# Fitting a nanobody to a DUF3887 protein

The target is a DUF3887 domain-containing protein from Bacteroidota, or possibly one domain of it: MKKYGLQLILFTGLIFTLTQCQSAKKGEEFVNGFFIAIMNQNYEKAVDMIDLPAIGNSTDILQQVQLIGNNPINGQLKRFKKGMGFNTNIKNGVTTVELDYKLTYENGENVVHVVTRDKGDGFKIVSVQ

The binder is a nanobody that starts as: QVQLVESGGGLVQAGGSLRLSCAASGFTSSIRSTRWYRQAPGKEREWVAAIFSSNGSTYYADSVKGRFTISRDNAKNTVYLQMNSLKPEDTAVYYCNVGVGGGFALFPGYWGQGTQVTVSA

In silico complex, binder last:
């Protein structure tokens, strides 16, 4: 019983780790799609990918998305790359993926921290800072 | 009232070091991100370094990698920029920029007044 209990614990741990890896990959793919929409100037598609209730009512989301794509300091967004920082949390059927992205503009660069969340019905962007 | 105060700037010879501070006070929401920017005379403001509170990750512009280090002291609500091996091209006004709360804060309204760094040849 102790021998099989240890093997079950190790097997369960491997399944949990594999699930988190797949969730992180799906979250990254979703965030890549968000920046691709912005780079294509499809700002309405990018807004549709955002969890508007999570953002709060004081933000002009379309304007903020447009500023990510073309801002007065750096100009137009030219490319993006996922950074090294990430975190995945799965709790009560809700998956939260946090990623850092390097953004390369015409006249500079920046890095942003992105939080995306899947409540069981697909990922949405909940934060870009 | 909300304040960001940069300090630690000054005149230094090439090869020298300075440590800048960005002290935050009066914020009611947790600070999620702090960035350093700089603006040299006649040039656009450029991003230099970032630190994110959620994961502690630090990032640097290519021009300063290996020479600058960003860090945070949560007890003092202060972010530092340690600048080593300074070059004349690092001469600029350095600004900190703070994002609070959740949501979209990439261009927050919280900027400090800046601190001058001058690096002489």

The site combines a strand surface, including target residues E98, D100, E109 to H113 and Q129, with a hydrophobic patch around F34, I50, I55, I125 and V128. The binder's CDR1, CDR2 and framework meet the strands, while CDR3 reaches the patch.

Every structure and binding effect here is a computational prediction, not a measurement. Residues are numbered sequentially along each chain, without an antibody numbering scheme. Each variant applies swaps to the incumbent, the best design so far.

## 1. V100T+L106N

Problem: True or false: compared with the starting design, V100T+L106N in CDR3 changes predicted binding very little.

Solution: False; predicted binding improves. Binder V100 only grazes target Q129, whereas T100 hydrogen-bonds to it through the backbone. Binder L106 rests on target V112, while N106 just brushes V128 and Q129. Nearby, binder F104 adds packing against target I61, V126 and S127, although some hydrogen bonds elsewhere disappear. The loop may be better seated, but neither swap can be credited alone. This variant becomes the incumbent.

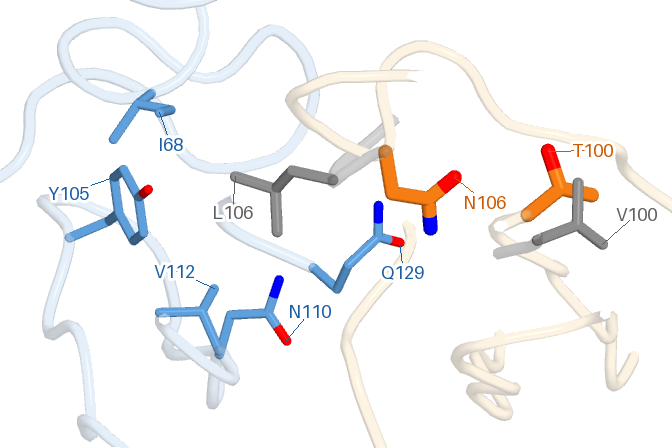
V100T+L106N near target I68, N110, V112 and Q129, with old side chains in gray, new ones in orange and target residues in blue. These views use one predicted model apiece and draw its polar contacts as dashes; the discussion ignores those that don't recur across predictions.

## 2. F52L

Problem: Would you expect F52L in CDR2 to loosen the binder's modelled hold on the target?

Solution: Yes, the modelled hold loosens greatly. Binder F52 lies across target V111, V112 and H113, but leucine keeps only H113. Although still hydrophobic, it probably lacks the broad, flat face needed to cover this strand. The incumbent stays.

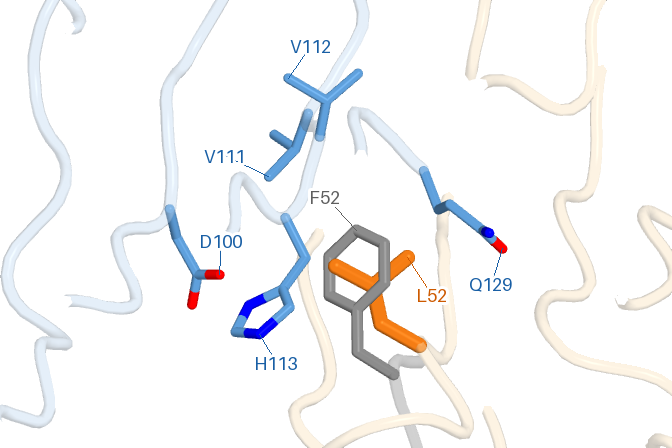
F52L with target D100, V111, V112, H113 and Q129.

## 3. Y59N

Problem: Say whether Y59N in CDR2 raises predicted binding.

Solution: It doesn't; predicted binding is about flat. Like tyrosine, asparagine hydrogen-bonds to target D100 and packs against V111, giving up only the packing on D100. The ring seems dispensable when a smaller polar group does similar work. The incumbent keeps Y59.

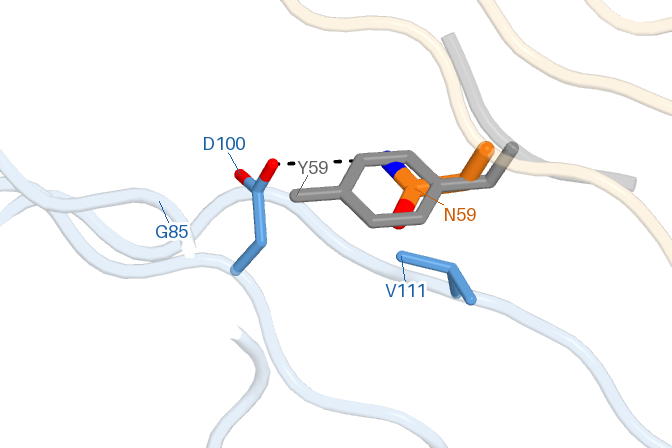
Y59N with target G85, D100 and V111.

## 4. N55D

Problem: True or false: compared with the incumbent, N55D in CDR2 changes computed binding very little.

Solution: False; computed binding deteriorates sharply. Binder N55 hydrogen-bonds to target D100, while D55 makes no lasting contact. Aspartate has nearly the same shape, but replaces a hydrogen-bond donor with a negative charge that D100 probably repels. The neighbouring bond from binder S54 to target H113 also goes. The swap is dropped.

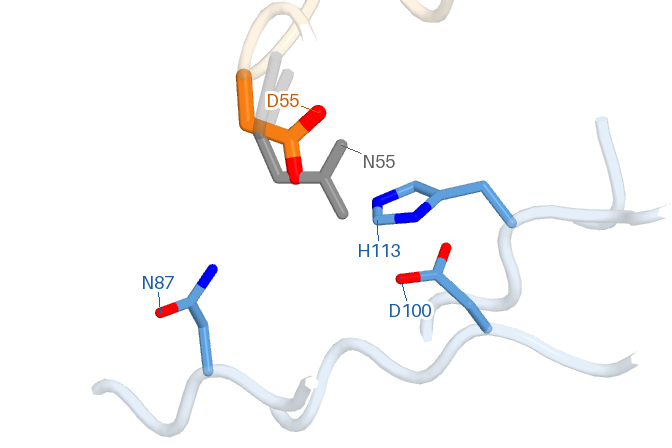
N55D with target N87, D100 and H113.

## 5. F52Y+N55G

Problem: Would you expect F52Y+N55G in CDR2 to loosen the predicted hold?

Solution: Yes, the predicted hold is much looser. Binder Y52 keeps its packing on target H113 and hydrogen-bonds to the backbone of H113 and Q129, but leaves V111 and V112. Glycine at binder position 55 has no side chain to bond with target D100. The new bonds apparently cannot offset the losses, though the blame cannot be divided between the swaps. The incumbent stays.

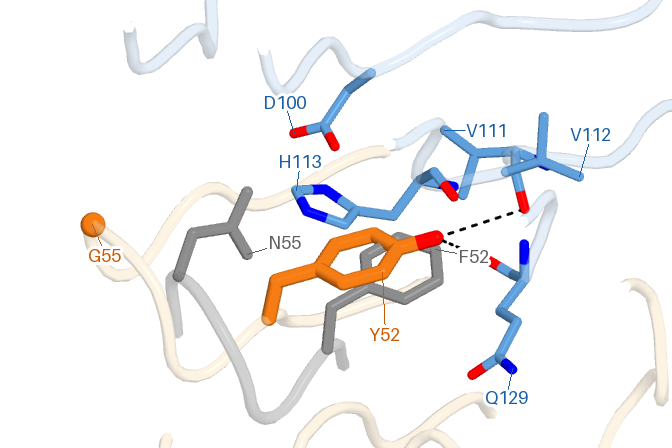
F52Y+N55G with target D100, V111, V112, H113 and Q129.

## 6. A105P

Problem: Say whether A105P in CDR3 raises modelled binding.

Solution: It doesn't; it lowers modelled binding. In the incumbent, binder A105 packs against target Q64 and hydrogen-bonds to it through the backbone. Proline loses this and only skims target V128. Its missing backbone NH and rigid ring are plausible causes, and binder F104 also shifts off target V126 and S127. A105 is retained.

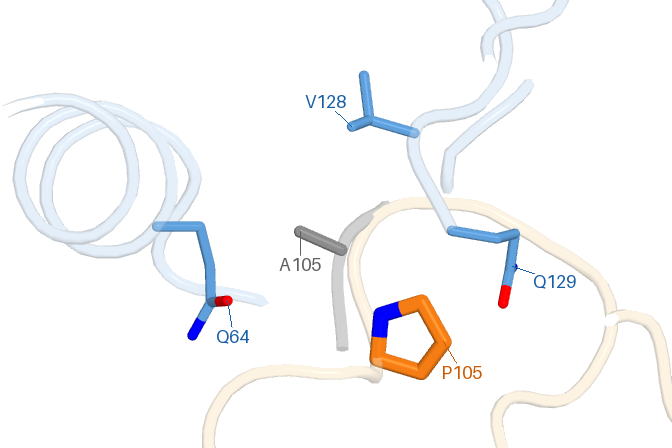
A105P with target Q64, V128 and Q129.

## 7. R35L

Problem: True or false: compared with the incumbent, R35L in CDR1 changes predicted binding very little.

Solution: False; predicted binding deteriorates severely. Binder R35 packs against target N110 and hydrogen-bonds both to it and to the backbone of V111 and Q129. Leucine, shorter and without side-chain donors, hardly reaches N110 and V111. Arginine's long reach and polar tip likely matter because they tie the binder to neighbouring strands. The incumbent stays.

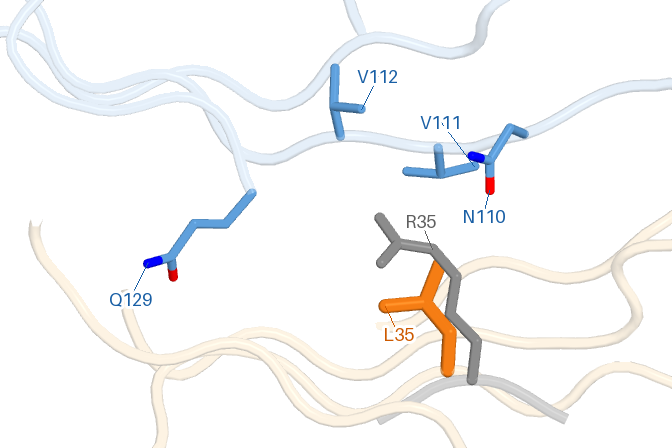
R35L with target N110, V111, V112 and Q129.

## 8. G101S

Problem: Would you expect G101S in CDR3 to loosen the computed hold?

Solution: No, it tightens the computed hold. Neither glycine nor serine makes steady contact with the target here, so direct contacts do not explain the gain. Elsewhere, binder S33 gains a hydrogen bond to target Q129, and binder R45 and F107 pack against target I73. Serine may restrict the loop to a more useful shape. This variant becomes the incumbent.

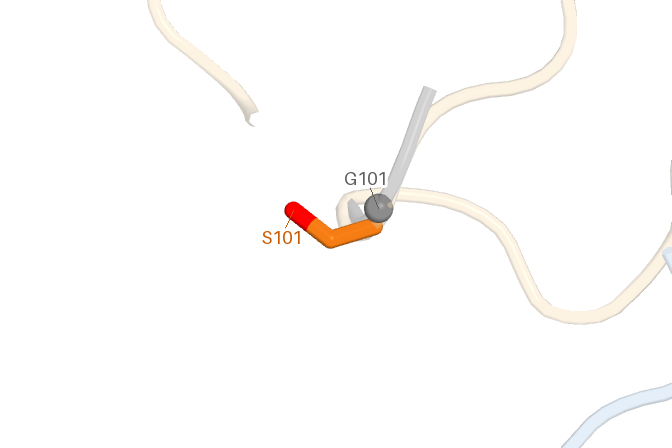
G101S, with no target residue close enough to be drawn.

## 9. S29D

Problem: Say whether S29D in CDR1 raises predicted binding.

Solution: It doesn't; the prediction is essentially unchanged. Binder position 29 has no persistent target contact with either residue, so the added charge presumably has little to attract or repel. The incumbent keeps S29.

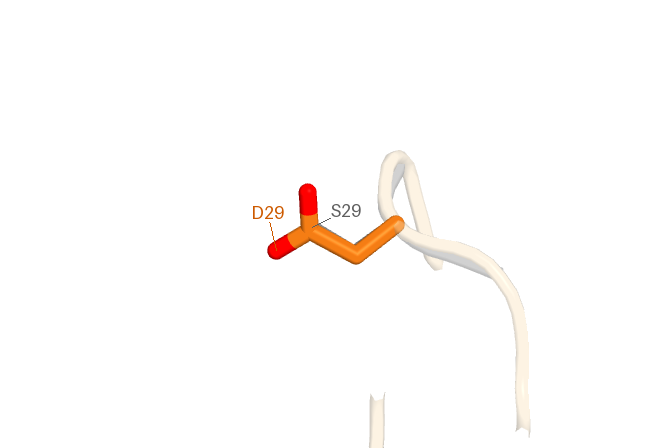
S29D, with no target residue near enough to appear.

## 10. F52M+F107D

Problem: True or false: compared with the incumbent, F52M+F107D, in CDR2 and CDR3, changes modelled binding very little.

Solution: False; modelled binding deteriorates greatly. Binder M52 keeps target V111 and V112 and adds D100, but loses H113. Binder F107 packs against target L67, N71, P72 and I73, all of which D107 abandons. A small charged group probably suits that largely nonpolar surface poorly, but this variant cannot separate the effects of the swaps. Both are dropped.

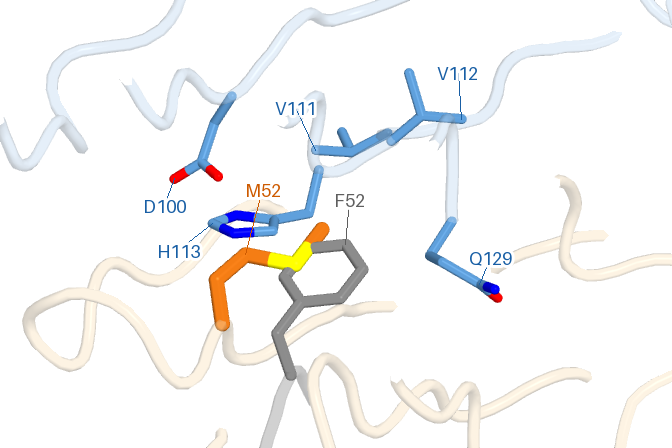
F52M with target D100, V111, V112, H113 and Q129.

## 11. F104I

Problem: Would you expect F104I in CDR3 to loosen the predicted hold?

Solution: Yes, the predicted hold loosens. Binder F104 reaches into the hydrophobic patch. Isoleucine keeps target I50, Q64, S127 and V128 and picks up I55, but loses F34, I61, I125 and V126. Its backbone also bonds to target Q64 in place of V128. The shorter, branched side chain seems to fill the patch less completely. The incumbent stays.

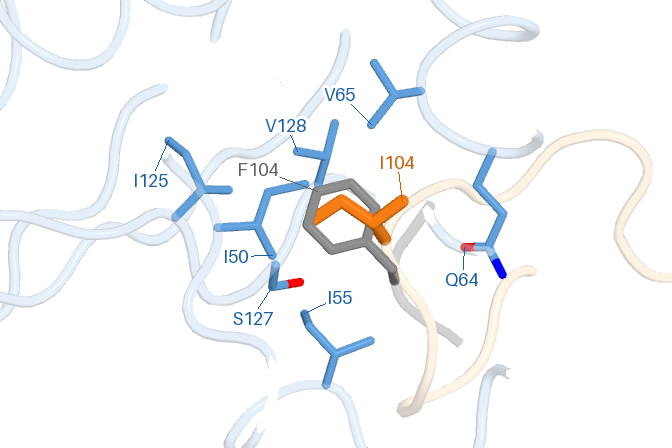
F104I with target I50, I55, Q64, V65, I125, S127 and V128.

## 12. S54R

Problem: Say whether S54R in CDR2 raises computed binding.

Solution: It does raise computed binding. Binder S54 hydrogen-bonds to target H113. Arginine instead packs along H113 and V115 and forms a salt bridge with target E98, while binder N55 takes up bonding and packing with H113. These gains appear to outweigh the nearby positive charge of target R117. This variant becomes the incumbent.

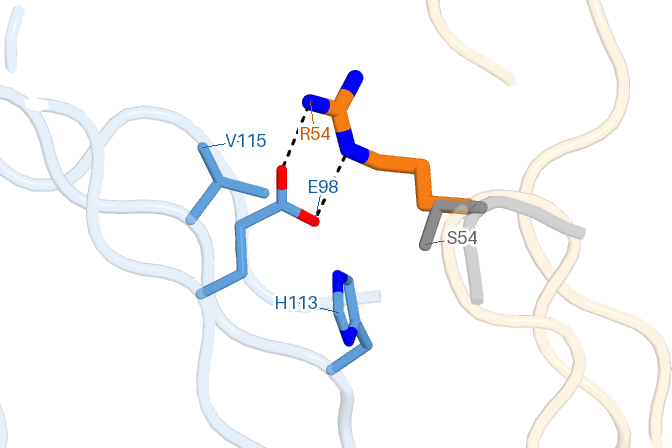
S54R with target E98, H113 and V115.

## 13. N106P

Problem: True or false: compared with the incumbent, N106P in CDR3 changes predicted binding very little.

Solution: False; predicted binding deteriorates steeply. By now, binder N106 pairs its backbone with that of target V128 and packs against Q129. Proline keeps only a glancing touch on Q129, which binder S33 also leaves. Lacking a backbone NH, proline is probably ill suited to pairing with this strand. N106 is retained.

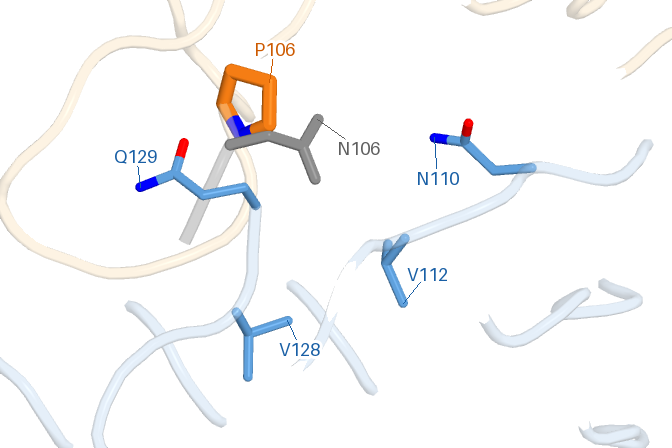
N106P with target N110, V112, V128 and Q129.

## 14. G102V

Problem: Would you expect G102V in CDR3 to loosen the modelled hold?

Solution: Yes, the modelled hold loosens a great deal. Both residues merely brush target S58, so their own contacts do not explain it. However, neighbouring binder G103 loses its backbone hydrogen bond to target Q129. The loop may need a bend that glycine allows and branched valine resists. The incumbent stays.

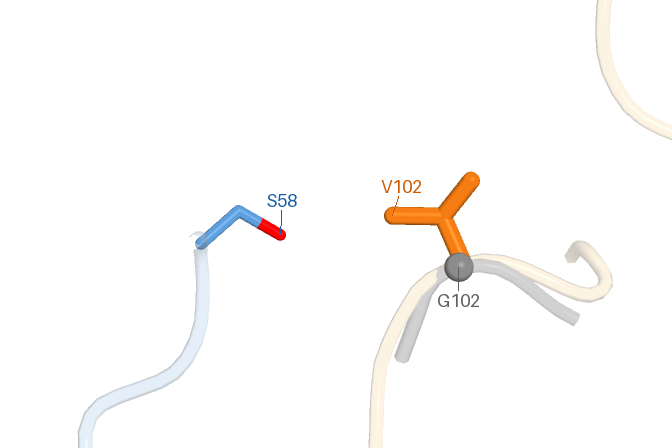
G102V with target S58.

## 15. S33Y+F104L

Problem: Say whether S33Y+F104L, in CDR1 and CDR3, raises predicted binding.

Solution: It doesn't; the prediction is far worse, and yields no reliable bound arrangement. In the incumbent, binder S33 hydrogen-bonds to and packs against target Q129, while binder F104 fills the hydrophobic patch. Tyrosine might crowd Q129 and leucine might underfill the patch, but the new contacts are too uncertain to blame either. The incumbent stays.

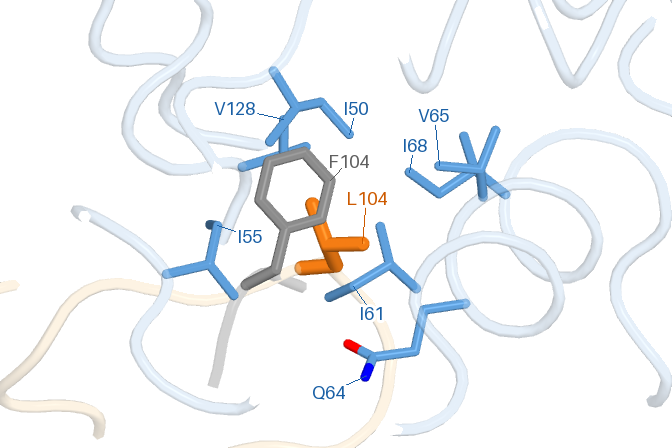
F104L with target I50, I55, I61, Q64, V65, I68 and V128.

## What the target wants

The best design carries S54R+V100T+G101S+L106N. Its predicted binding is far better than the start's, and its interface is modelled with confidence: QVQLVESGGGLVQAGGSLRLSCAASGFTSSIRSTRWYRQAPGKEREWVAAIFSRNGSTYYADSVKGRFTISRDNAKNTVYLQMNSLKPEDTAVYYCNVGTSGGFANFPGYWGQGTQVTVSA

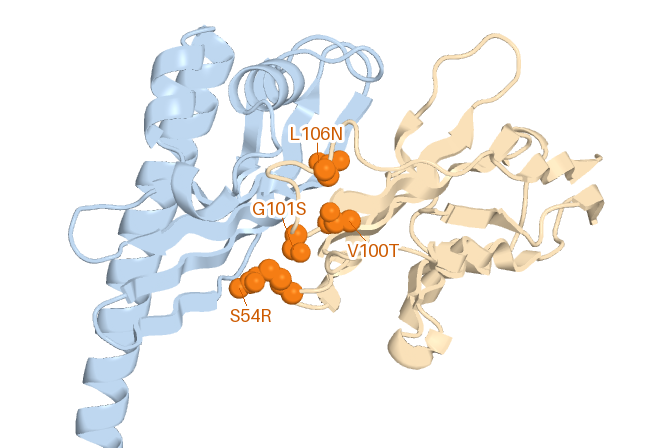
The whole final complex, with the target in pale blue, the binder in pale orange and side chains that differ from the start as orange spheres.

On the strands, the predictions favor a long hydrogen-bond donor at binder position 35, where arginine reaches target N110 and the backbone of V111 and Q129. They favor phenylalanine at binder position 52 to cover target V111 to H113, arginine at 54 to meet target E98, and a neutral donor, asparagine, at 55 facing target D100. Binder position 59 accepts tyrosine or asparagine, and 29 accepts serine or aspartate.

In CDR3, they favor phenylalanine at binder position 104 to fill the hydrophobic patch. F107 against target L67 and I73, and the small S33 of CDR1 beside target Q129, also look worth keeping, though neither is varied alone. The favored loop has T100 with N106, serine at 101 and glycine at 102, and makes backbone hydrogen bonds to target Q64, V128 and Q129.

The predictions argue against trading binder F52 or F104 for smaller aliphatic residues, making position 35 nonpolar, placing a negative charge at 55, putting valine at 102, or introducing proline at 105 or 106.